# Antibody recognition of a strand-and-loop surface on a Calx-beta domain

A surface that combines β-strands with polar, acidic loops poses a chemical problem: a binder must cover exposed nonpolar groups while replacing the hydrogen bonds that nearby polar groups make with water. Here an antibody Fv was modelled against such a site on a Calx-beta domain-containing protein from Thiolapillus sp. All structures and outcomes were computed, and no affinity was measured.

Target sequence: MPLAQANYDVDETAGSVSVTVNRSSSSAGQVSVGYATVDNTAMSGSDYVSSSGTLTLQNGETSKSLNISIDDDAKAEGGEYFTLVLSNPVGVALGSPSQAQITIIDDESCPPGTTDLEVKGPDSYVTRV

Starting Fv: VH: EVQLVESGGGLVQPGGSLRLSCAASEITFSKYLLRWVRQAPGKGLEWVSDIGHKGASKYADSVKGRFSISRDNSKNTMYLQMSDLRAEDTAVYYCARANPSYHNAADVWGQGTTVTVSS VL: DIQMTQSPASLSASVGDRVTISCQASQDIFRLLNWYQHKPGRAPKLLIFDASKLETGVPSRFSGSGSGTHFTLTISSLQPEDIATYYCLQLLGRPLTFGGGTKVEIK

Computed backbone of the complex, before any changes:
């Protein structure tokens, strides 16, 4: 079964796109997940600004967002896409979806985000008494 | 079967120029990122340049300012214009097509064309 | 730039042996790693993409594993046609960087 993907459309003039990572099951404890943008038909340094790092969700946080810059000097866009991948979860497991496809469009309206990224945790978080 | 064919290699003196071509059969280049990779004698593979389907380009530092990648989608052809060639540019040059579903891993390659820079 | 360190530089094994090749990245590259097979005078051939996914037409004796900074290519039962140099390539960022290669020979 292929991994499910979240899909985001961003207008070429929007300057950035916000991708949300949701924490399902429990919000207890501090957790983190690595993230990186990767090219598909969109090219970093031309169509978007590459981004990578660690996203940390604090105790009680149920979601957190990443902003990815859309390059303002991209002249030949429309329908190009890149991917945001999650990896290296700490205190949490990757959920579904754990990747987002981000499509840069020339439509002035940006449709609502479809499916947010997910980390699952802690399904394995067992409180022993 | 999908094929990429490089041409334009040859012997050139230092400071000289060559233009390499990469032509595709049975695929349309227009939606794909394209790539040049080279291998100098006795060395490993080295990335040279990428060009996006809309013409945005990136280069290895060792060739930046001397090489220019371009594409003509109507001719299903990519080019590498090499100028101010140096002995260290001696290599077999491969063209490749990146697959966007593989996060731009190159899955189709040409057989290579040899560039020799020698006085 | 992301440095890719590949080991061993060369190896010899008998037909039927299990062969393992390692690749180490200087930073987290997630799963954005390819494995290529390259024989002199021929095009490089994609074996593995996304660290572990087998390209169409590649024999199932090839497998890839790893994420983050450490990756392996395994040939479960070495065959004579597997004599080649194998390269890893990181795809996280430009410049794209190959490992130094592993030359595989038959004893």
């Amino acid at each position: 079964m292929p991994l499910a993907q979240a899909n985001y459309d961003v207008d070429e003039t929007a300057g950035s796109v916000s991708v949300t990572v949701n924490r399902s099951s429990s919000s207890a404890g501090q957790v983190s997940v690595g993230y990186a943008t990767v090219d598909n038909t969109a090219m970093s340094g031309s169509d978007y600004v590459s981004s990578s790092g660690t996203l940390t969700l604090q105790n009680g946080e149920t979601s957190k967002s990443l902003n990815i810059s859309i390059d303002d000097d991209a002249k030949a866009e429309g329908g190009e896409y890149f991917t945001l991948v999650l990896s290296n979860p700490v205190g949490v497991a990757l959920g579904s979806p754990s990747q987002a496809q981000i499509t840069i469009i020339d439509d002035e309206s940006c449709p609502p985000g479809t499916t947010d990224l997910e980390v699952k945790g802690p399904d394995s978080y067992v409180t022993r008494v | 079967e999908v094929q990429l064919v490089e041409s334009g290699g040859g012997l050139v003196q230092p400071g000289g120029s060559l233009r390499l071509s990469c032509a595709a059969s049975e695929i349309t280049f227009s939606k794909y990122l394209l790539r040049w990779v080279r291998q100098a004698p006795g060395k490993g593979l080295e990335w040279v340049s990428d060009i996006g389907h809309k013409g945005a380009s990136k280069y290895a530092d060792s060739v930046k300012g001397r090489f220019s990648i371009s594409r003509d989608n109507s001719k299903n052809t990519m080019y590498l214009q090499m100028s101010d060639l140096r002995a260290e540019d001696t290599a077999v040059y491969y063209c490749a097509r990146a697959n966007p579903s593989y996060h731009n891993a190159a899955d189709v390659w040409g057989q290579g064309t040899t560039v020799t820079v020698s006085s | 730039d992301i440095q890719m360190t590949q080991s061993p530089a060369s190896l010899s094994a008998s037909v039927g042996d299990r062969v393992t090749i390692s690749c180490q990245a200087s930073q987290d590259i997630f799963r954005l790693l390819n494995w290529y097979q390259h024989k002199p005078g021929r095009a490089p051939k994609l074996l593995i993409f996304d660290a572990s996914k087998l390209e169409t037409g590649v024999p199932s004796r090839f497998s890839g594993s790893g994420s983050g900074t450490h990756f392996t290519l395994t040939i479960s039962s070495l065959q004579p046609e597997d004599i080649a140099t194998y390269y890893c390539l990181q795809l996280l960022g430009r410049p794209l960087t190959f490992g130094g290669g592993t030359k595989v020979e038959i004893k």

Residues are numbered sequentially along each chain. Each variant was built from and compared with the reference, the best design up to that point.

## The N40 loop and the neighbouring strands

The first variant was heavy-chain D50E/N104F. D50 had grazed target M43, while N104 lay against target N40 and hydrogen-bonded to its backbone. Predicted affinity was far lower. No reliable pose emerged. Phenylalanine is bulky and has no hydrogen-bonding side chain, but its effect could not be separated from that of D50E.

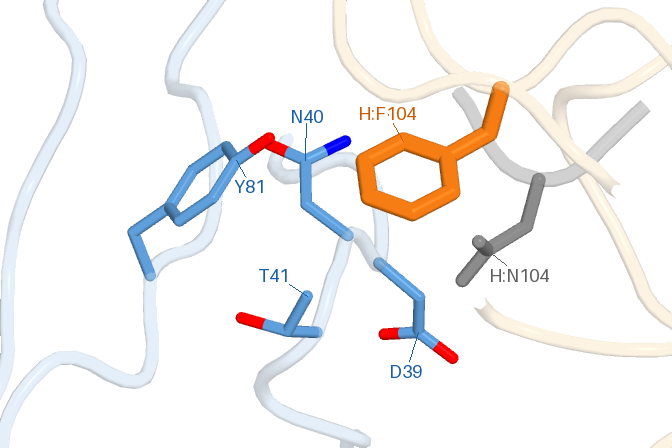
Heavy-chain N104F near target D39, N40, T41 and Y81, with the old side chain gray, the new one orange and the target blue. These views use one predicted model apiece and draw its polar contacts as dashes; the text follows the consensus of the predictions, so the two can differ.

Light-chain D28Q/R94M replaced a hydrogen-bond partner of target N88 and a salt-bridge partner of target D39. The pair was predicted to be deleterious. The model could not place the variant with confidence, and either lost charge might have contributed.

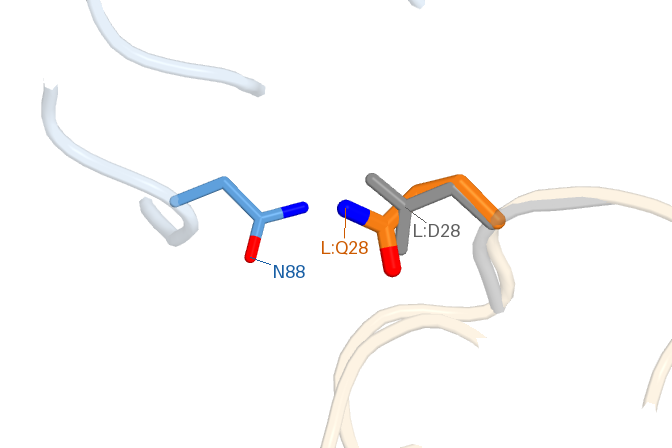
Light-chain D28Q beside target N88, with the variant laid onto the earlier pose.

Light-chain D28N/L32S again changed the partner of target N88, along with a leucine resting on target V38. By the model, this variant was much less likely to bind. Its pose was uncertain. Serine may have left the valine poorly covered, although D28N could also have been responsible.

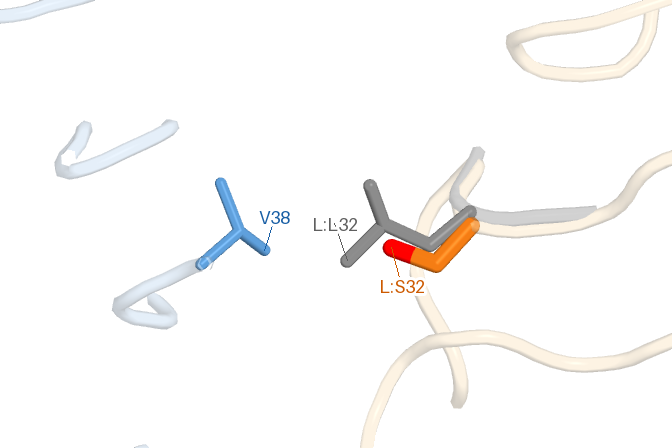
Light-chain L32S beside target V38, with the variant laid onto the earlier pose.

Heavy-chain G52N added a side chain where glycine had only brushed target M43. It was predicted to diminish binding sharply. No dependable complex was obtained, leaving no contacts to explain why this framework and set of loops disfavored the asparagine.

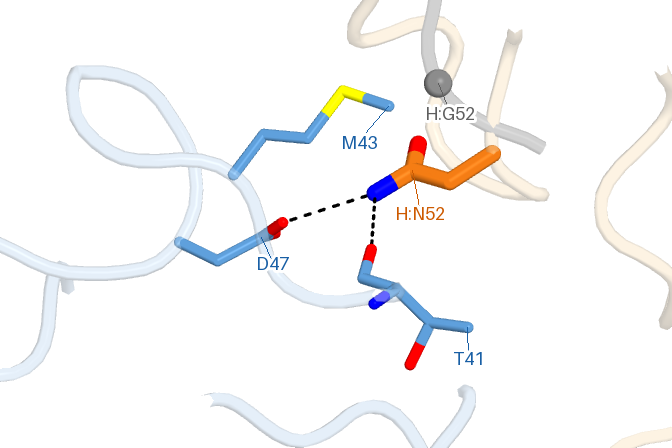
Heavy-chain G52N near target T41, M43 and D47.

## CDR-H3 and its neighbours

Heavy-chain S101D was combined with light-chain L91A. The serine had been marginally in contact with target Y81, and the leucine had no persistent target contact. Predicted affinity was higher, and both mutations entered the reference. D101 still only grazed Y81, A91 stayed out of contact, and light-chain F30 exchanged target S87 for G53. These small changes did not explain the gain or identify its source.

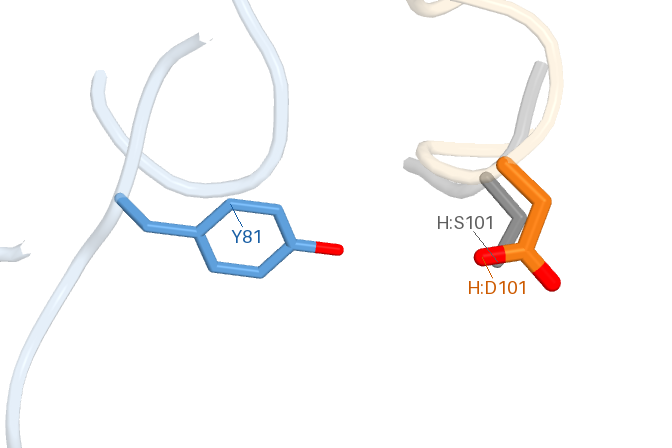
Heavy-chain S101D beside target Y81.

Heavy-chain H53Q/N104G altered two polar contacts. H53 had lain against target T41 and E80, hydrogen-bonding to E80, and N104 now bonded to the backbone of target D39 and N40. The model rated binding as far less likely. Q53 hydrogen-bonded to T41 instead of E80, G104 scarcely reached the target, and heavy-chain P100 and K58 lost their hydrogen bonds to target N40 and G45. The pair probably loosened the polar network along this loop.

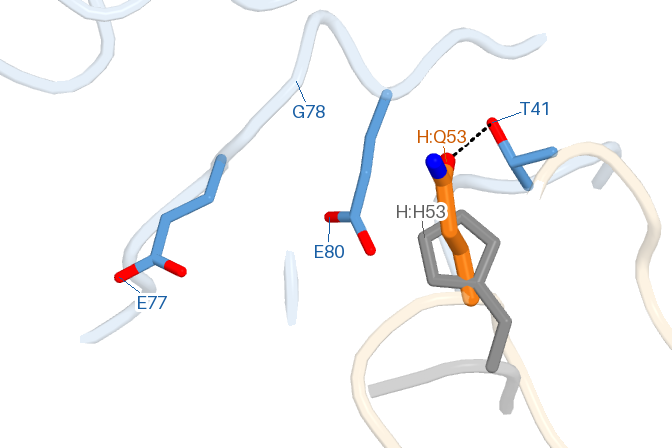
Heavy-chain H53Q near target T41, E77, G78 and E80.

The next variant paired heavy-chain P100T with light-chain F30S. P100 had contacted target N40, including through a backbone hydrogen bond, and F30 had covered target G34, Y35, A36, S52 and G53. Predicted affinity fell. T100 stayed against N40 without the bond, while S30 traded the ring's broad contact for a hydrogen bond to target S87. That bond was probably a poor substitute for burying strand surface.

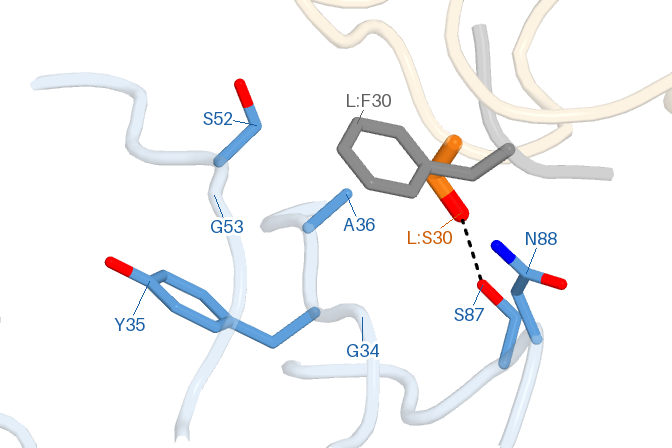
Light-chain F30S near target G34, Y35, A36, S52, G53, S87 and N88.

Heavy-chain P100T was then made alone, again replacing the proline against target N40. It was predicted to be neutral and was not retained. Threonine kept the backbone bond and added a hydrogen bond to target Y81, while heavy-chain K58 lost contact with target G45. This tolerance pointed to light-chain F30S as the likelier cause of the preceding loss.

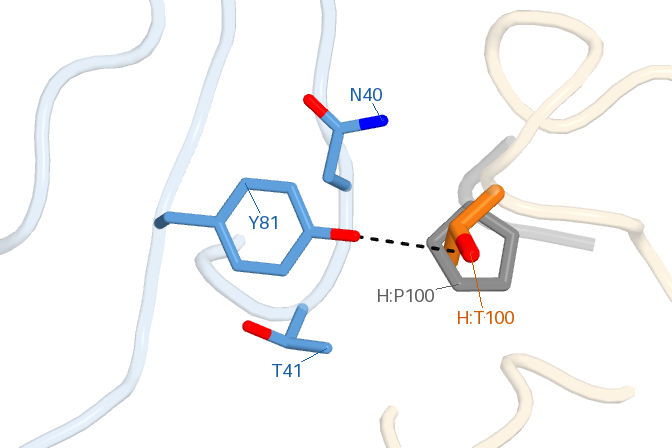
Heavy-chain P100T near target N40, T41 and Y81.

## The M43 loop and the CDR-L1 edge

Heavy-chain A56G removed a methyl group that lightly touched target M43 and S46. The mutation was predicted to diminish binding. Glycine remained just within reach of both. Heavy-chain K54 gained a salt bridge to target D47 but left E77, and light-chain S67 lost a hydrogen bond to target N88. Greater flexibility in CDR-H2 was a possible cause.

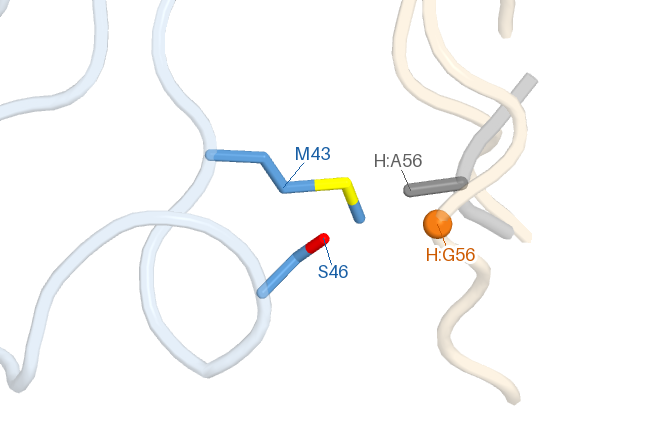
Heavy-chain A56G near target M43 and S46.

Heavy-chain K31R was tested with light-chain F30D. K31 had skimmed target T41, whereas F30 covered the G34–A36 strand, S52 and G53 of the target. The combination was predicted to be strongly deleterious. The model settled on no trustworthy pose. A carboxylate is costly to bury where a phenyl ring had been, though K31R was never tested separately.

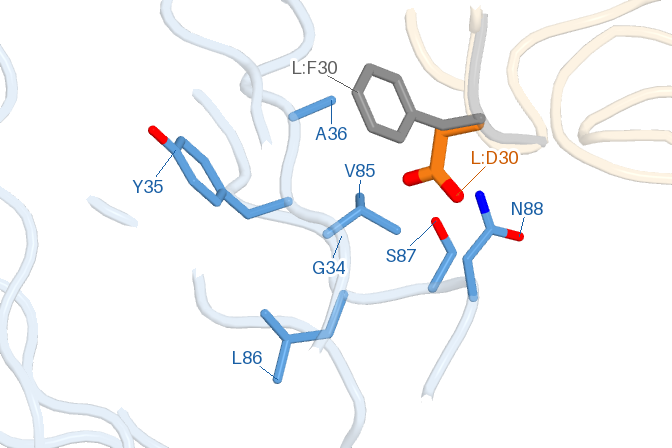
Light-chain F30D near target G34–A36 and V85–N88, with the variant laid onto the earlier pose.

Light-chain D28S shortened a residue that, in this reference, made only glancing contact with target N88. Predicted affinity dropped steeply. The pose shifted: S28 brushed target S87 and N88, light-chain F30 gained target V85 and L86, and heavy-chain K58 lost target G45. The aspartate may have helped to orient the loop or the Fv, since its direct contact seemed too slight to explain the loss.

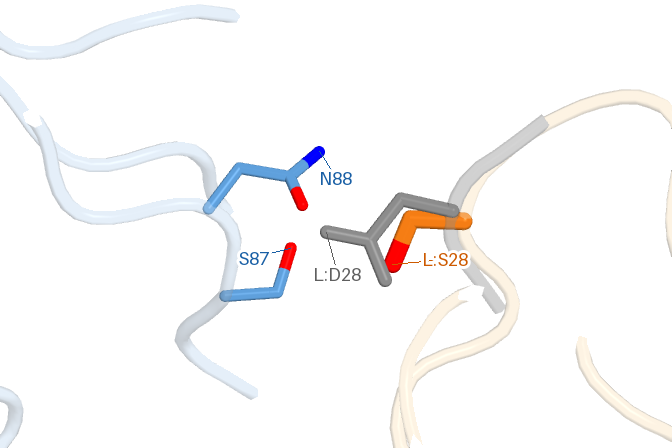
Light-chain D28S near target S87 and N88, with the old binder laid onto the new pose.

Heavy-chain G52N returned, now with light-chain L96Y. The glycine had grazed target M43, and the leucine had no lasting target contact. Together they were predicted to boost binding, and both were carried forward. N52 settled against M43 as heavy-chain L33 left it, and Y96 lightly touched target D39. Heavy-chain K54 gained a salt bridge to target D47, and heavy-chain D101 a hydrogen bond to target Y81. Because G52N alone had fared so poorly, its fit apparently depended on L96Y, the previously retained mutations, or both.

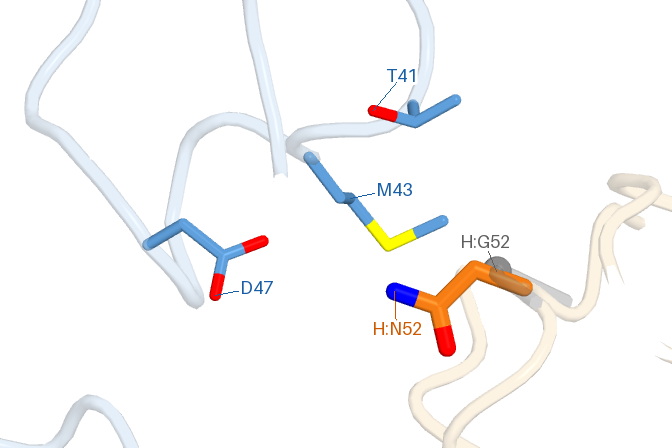
Heavy-chain G52N among target T41, M43 and D47.

## The V38–N40 segment and the light-chain loops

Heavy-chain N104H was combined with light-chain F30W. N104 had bonded to the backbone of target N40, and F30 now spanned target G34–A36, V85 and S87. Predicted affinity was much lower. No convincing pose was found. Either larger side chain might have crowded its site.

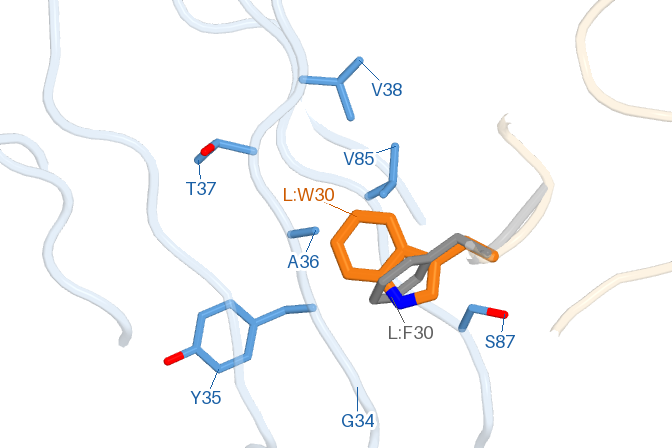
Light-chain F30W near target G34–V38, V85 and S87, with the variant laid onto the earlier pose.

Heavy-chain K58N/N104P replaced a lysine lying against target M43 and the same partner of the target N40 backbone. The variant was less likely to bind, by the model. N58 only skimmed target M43 and S44, while P104 contacted target V38 and heavy-chain H103 lost that contact. Proline cannot donate a hydrogen bond, which plausibly mattered, but the shorter residue at 58 may have shared the cost.

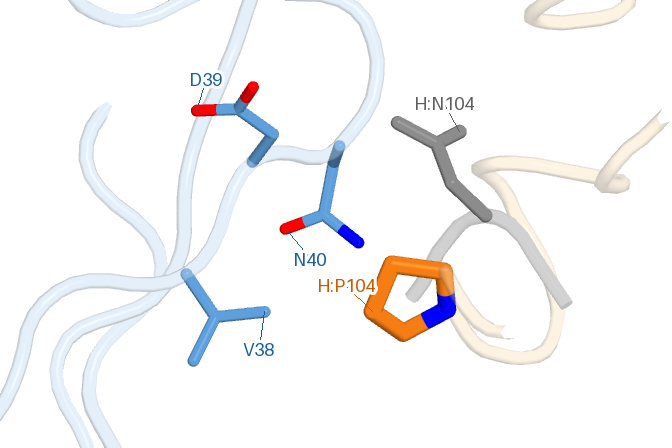
Heavy-chain N104P near target V38, D39 and N40.

Light-chain R94V removed an arginine that formed a salt bridge with target D39 and touched target M43. Predicted affinity was essentially unchanged, so the reference kept R94. Valine made no stable target contact, but heavy-chain K58 took over the bridge to D39 and hydrogen-bonded to target S44, probably compensating. This also cast suspicion on D28Q in the earlier light-chain D28Q/R94M variant, although the backgrounds differed.

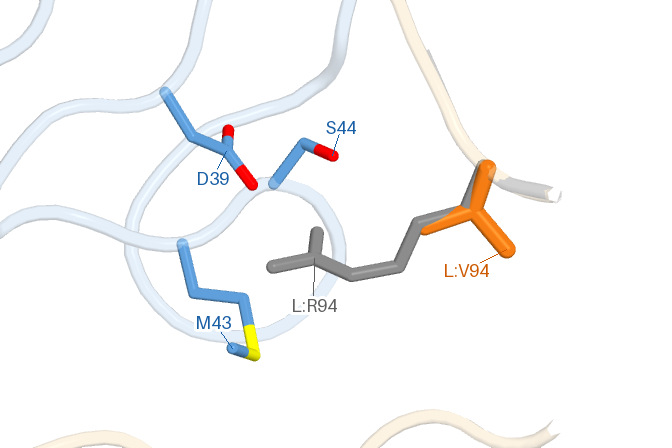
Light-chain R94V near target D39, M43 and S44.

Light-chain R31G removed a long, charged side chain with no consistent target contact. It was predicted to be beneficial and was retained. Glycine made no steady contact either, and heavy-chain N104 lay less closely against target N40 while keeping its hydrogen bond. The contacts did not explain the gain; an effect on the conformation of CDR-L1 was one possibility.

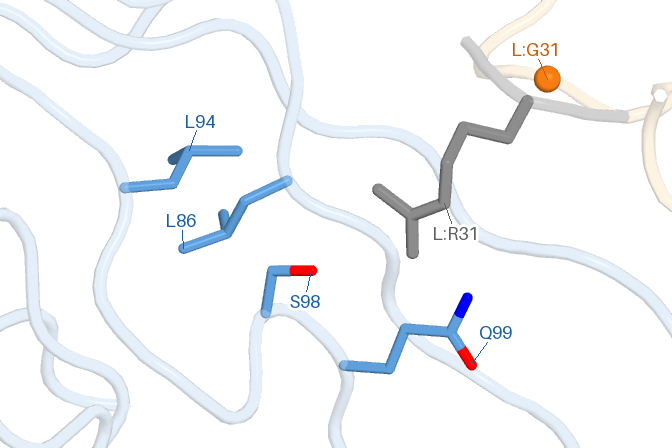
Light-chain R31G near target L86, L94, S98 and Q99.

## The assembled interface

The best design carried heavy-chain G52N/S101D and light-chain R31G/L91A/L96Y. Its interface was modelled with confidence, and its predicted affinity was far higher than that of the starting Fv.

Final Fv: VH: EVQLVESGGGLVQPGGSLRLSCAASEITFSKYLLRWVRQAPGKGLEWVSDINHKGASKYADSVKGRFSISRDNSKNTMYLQMSDLRAEDTAVYYCARANPDYHNAADVWGQGTTVTVSS VL: DIQMTQSPASLSASVGDRVTISCQASQDIFGLLNWYQHKPGRAPKLLIFDASKLETGVPSRFSGSGSGTHFTLTISSLQPEDIATYYCLQALGRPYTFGGGTKVEIK

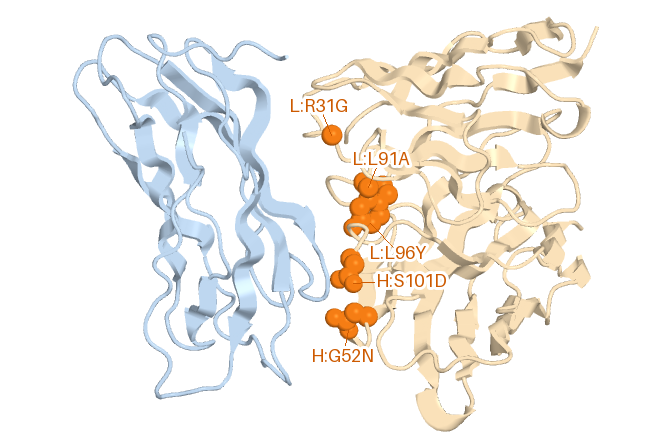
The whole final complex, with the target pale blue, the binder pale orange and the side chains that differ from the start shown as orange spheres.

On the target's strands, the predictions favored phenylalanine at light-chain 30, covering G34–A36, V85 and S87, and leucine at light-chain 32, against V38. Along the loops they favored polar partners: heavy-chain N104 for the N40 backbone and heavy-chain H53 for E80. Most of this evidence came from paired mutations. The final model also placed heavy-chain K54 against acidic D47 and E80, heavy-chain D101 against Y81, and heavy-chain N52 and K58 against M43. Heavy-chain 100 accepted proline or threonine, and target D39 could be met by a positive charge from either chain.

The predictions argued against replacing light-chain D28 or heavy-chain A56 with the smaller residues tried, despite their slight contacts. Every variant that changed light-chain F30 or heavy-chain N104 also fared worse. Glycine was favored over arginine at light-chain 31, whereas asparagine at heavy-chain 52 was favored only alongside light-chain L91A/L96Y and heavy-chain S101D, and should not be assumed to transfer on its own.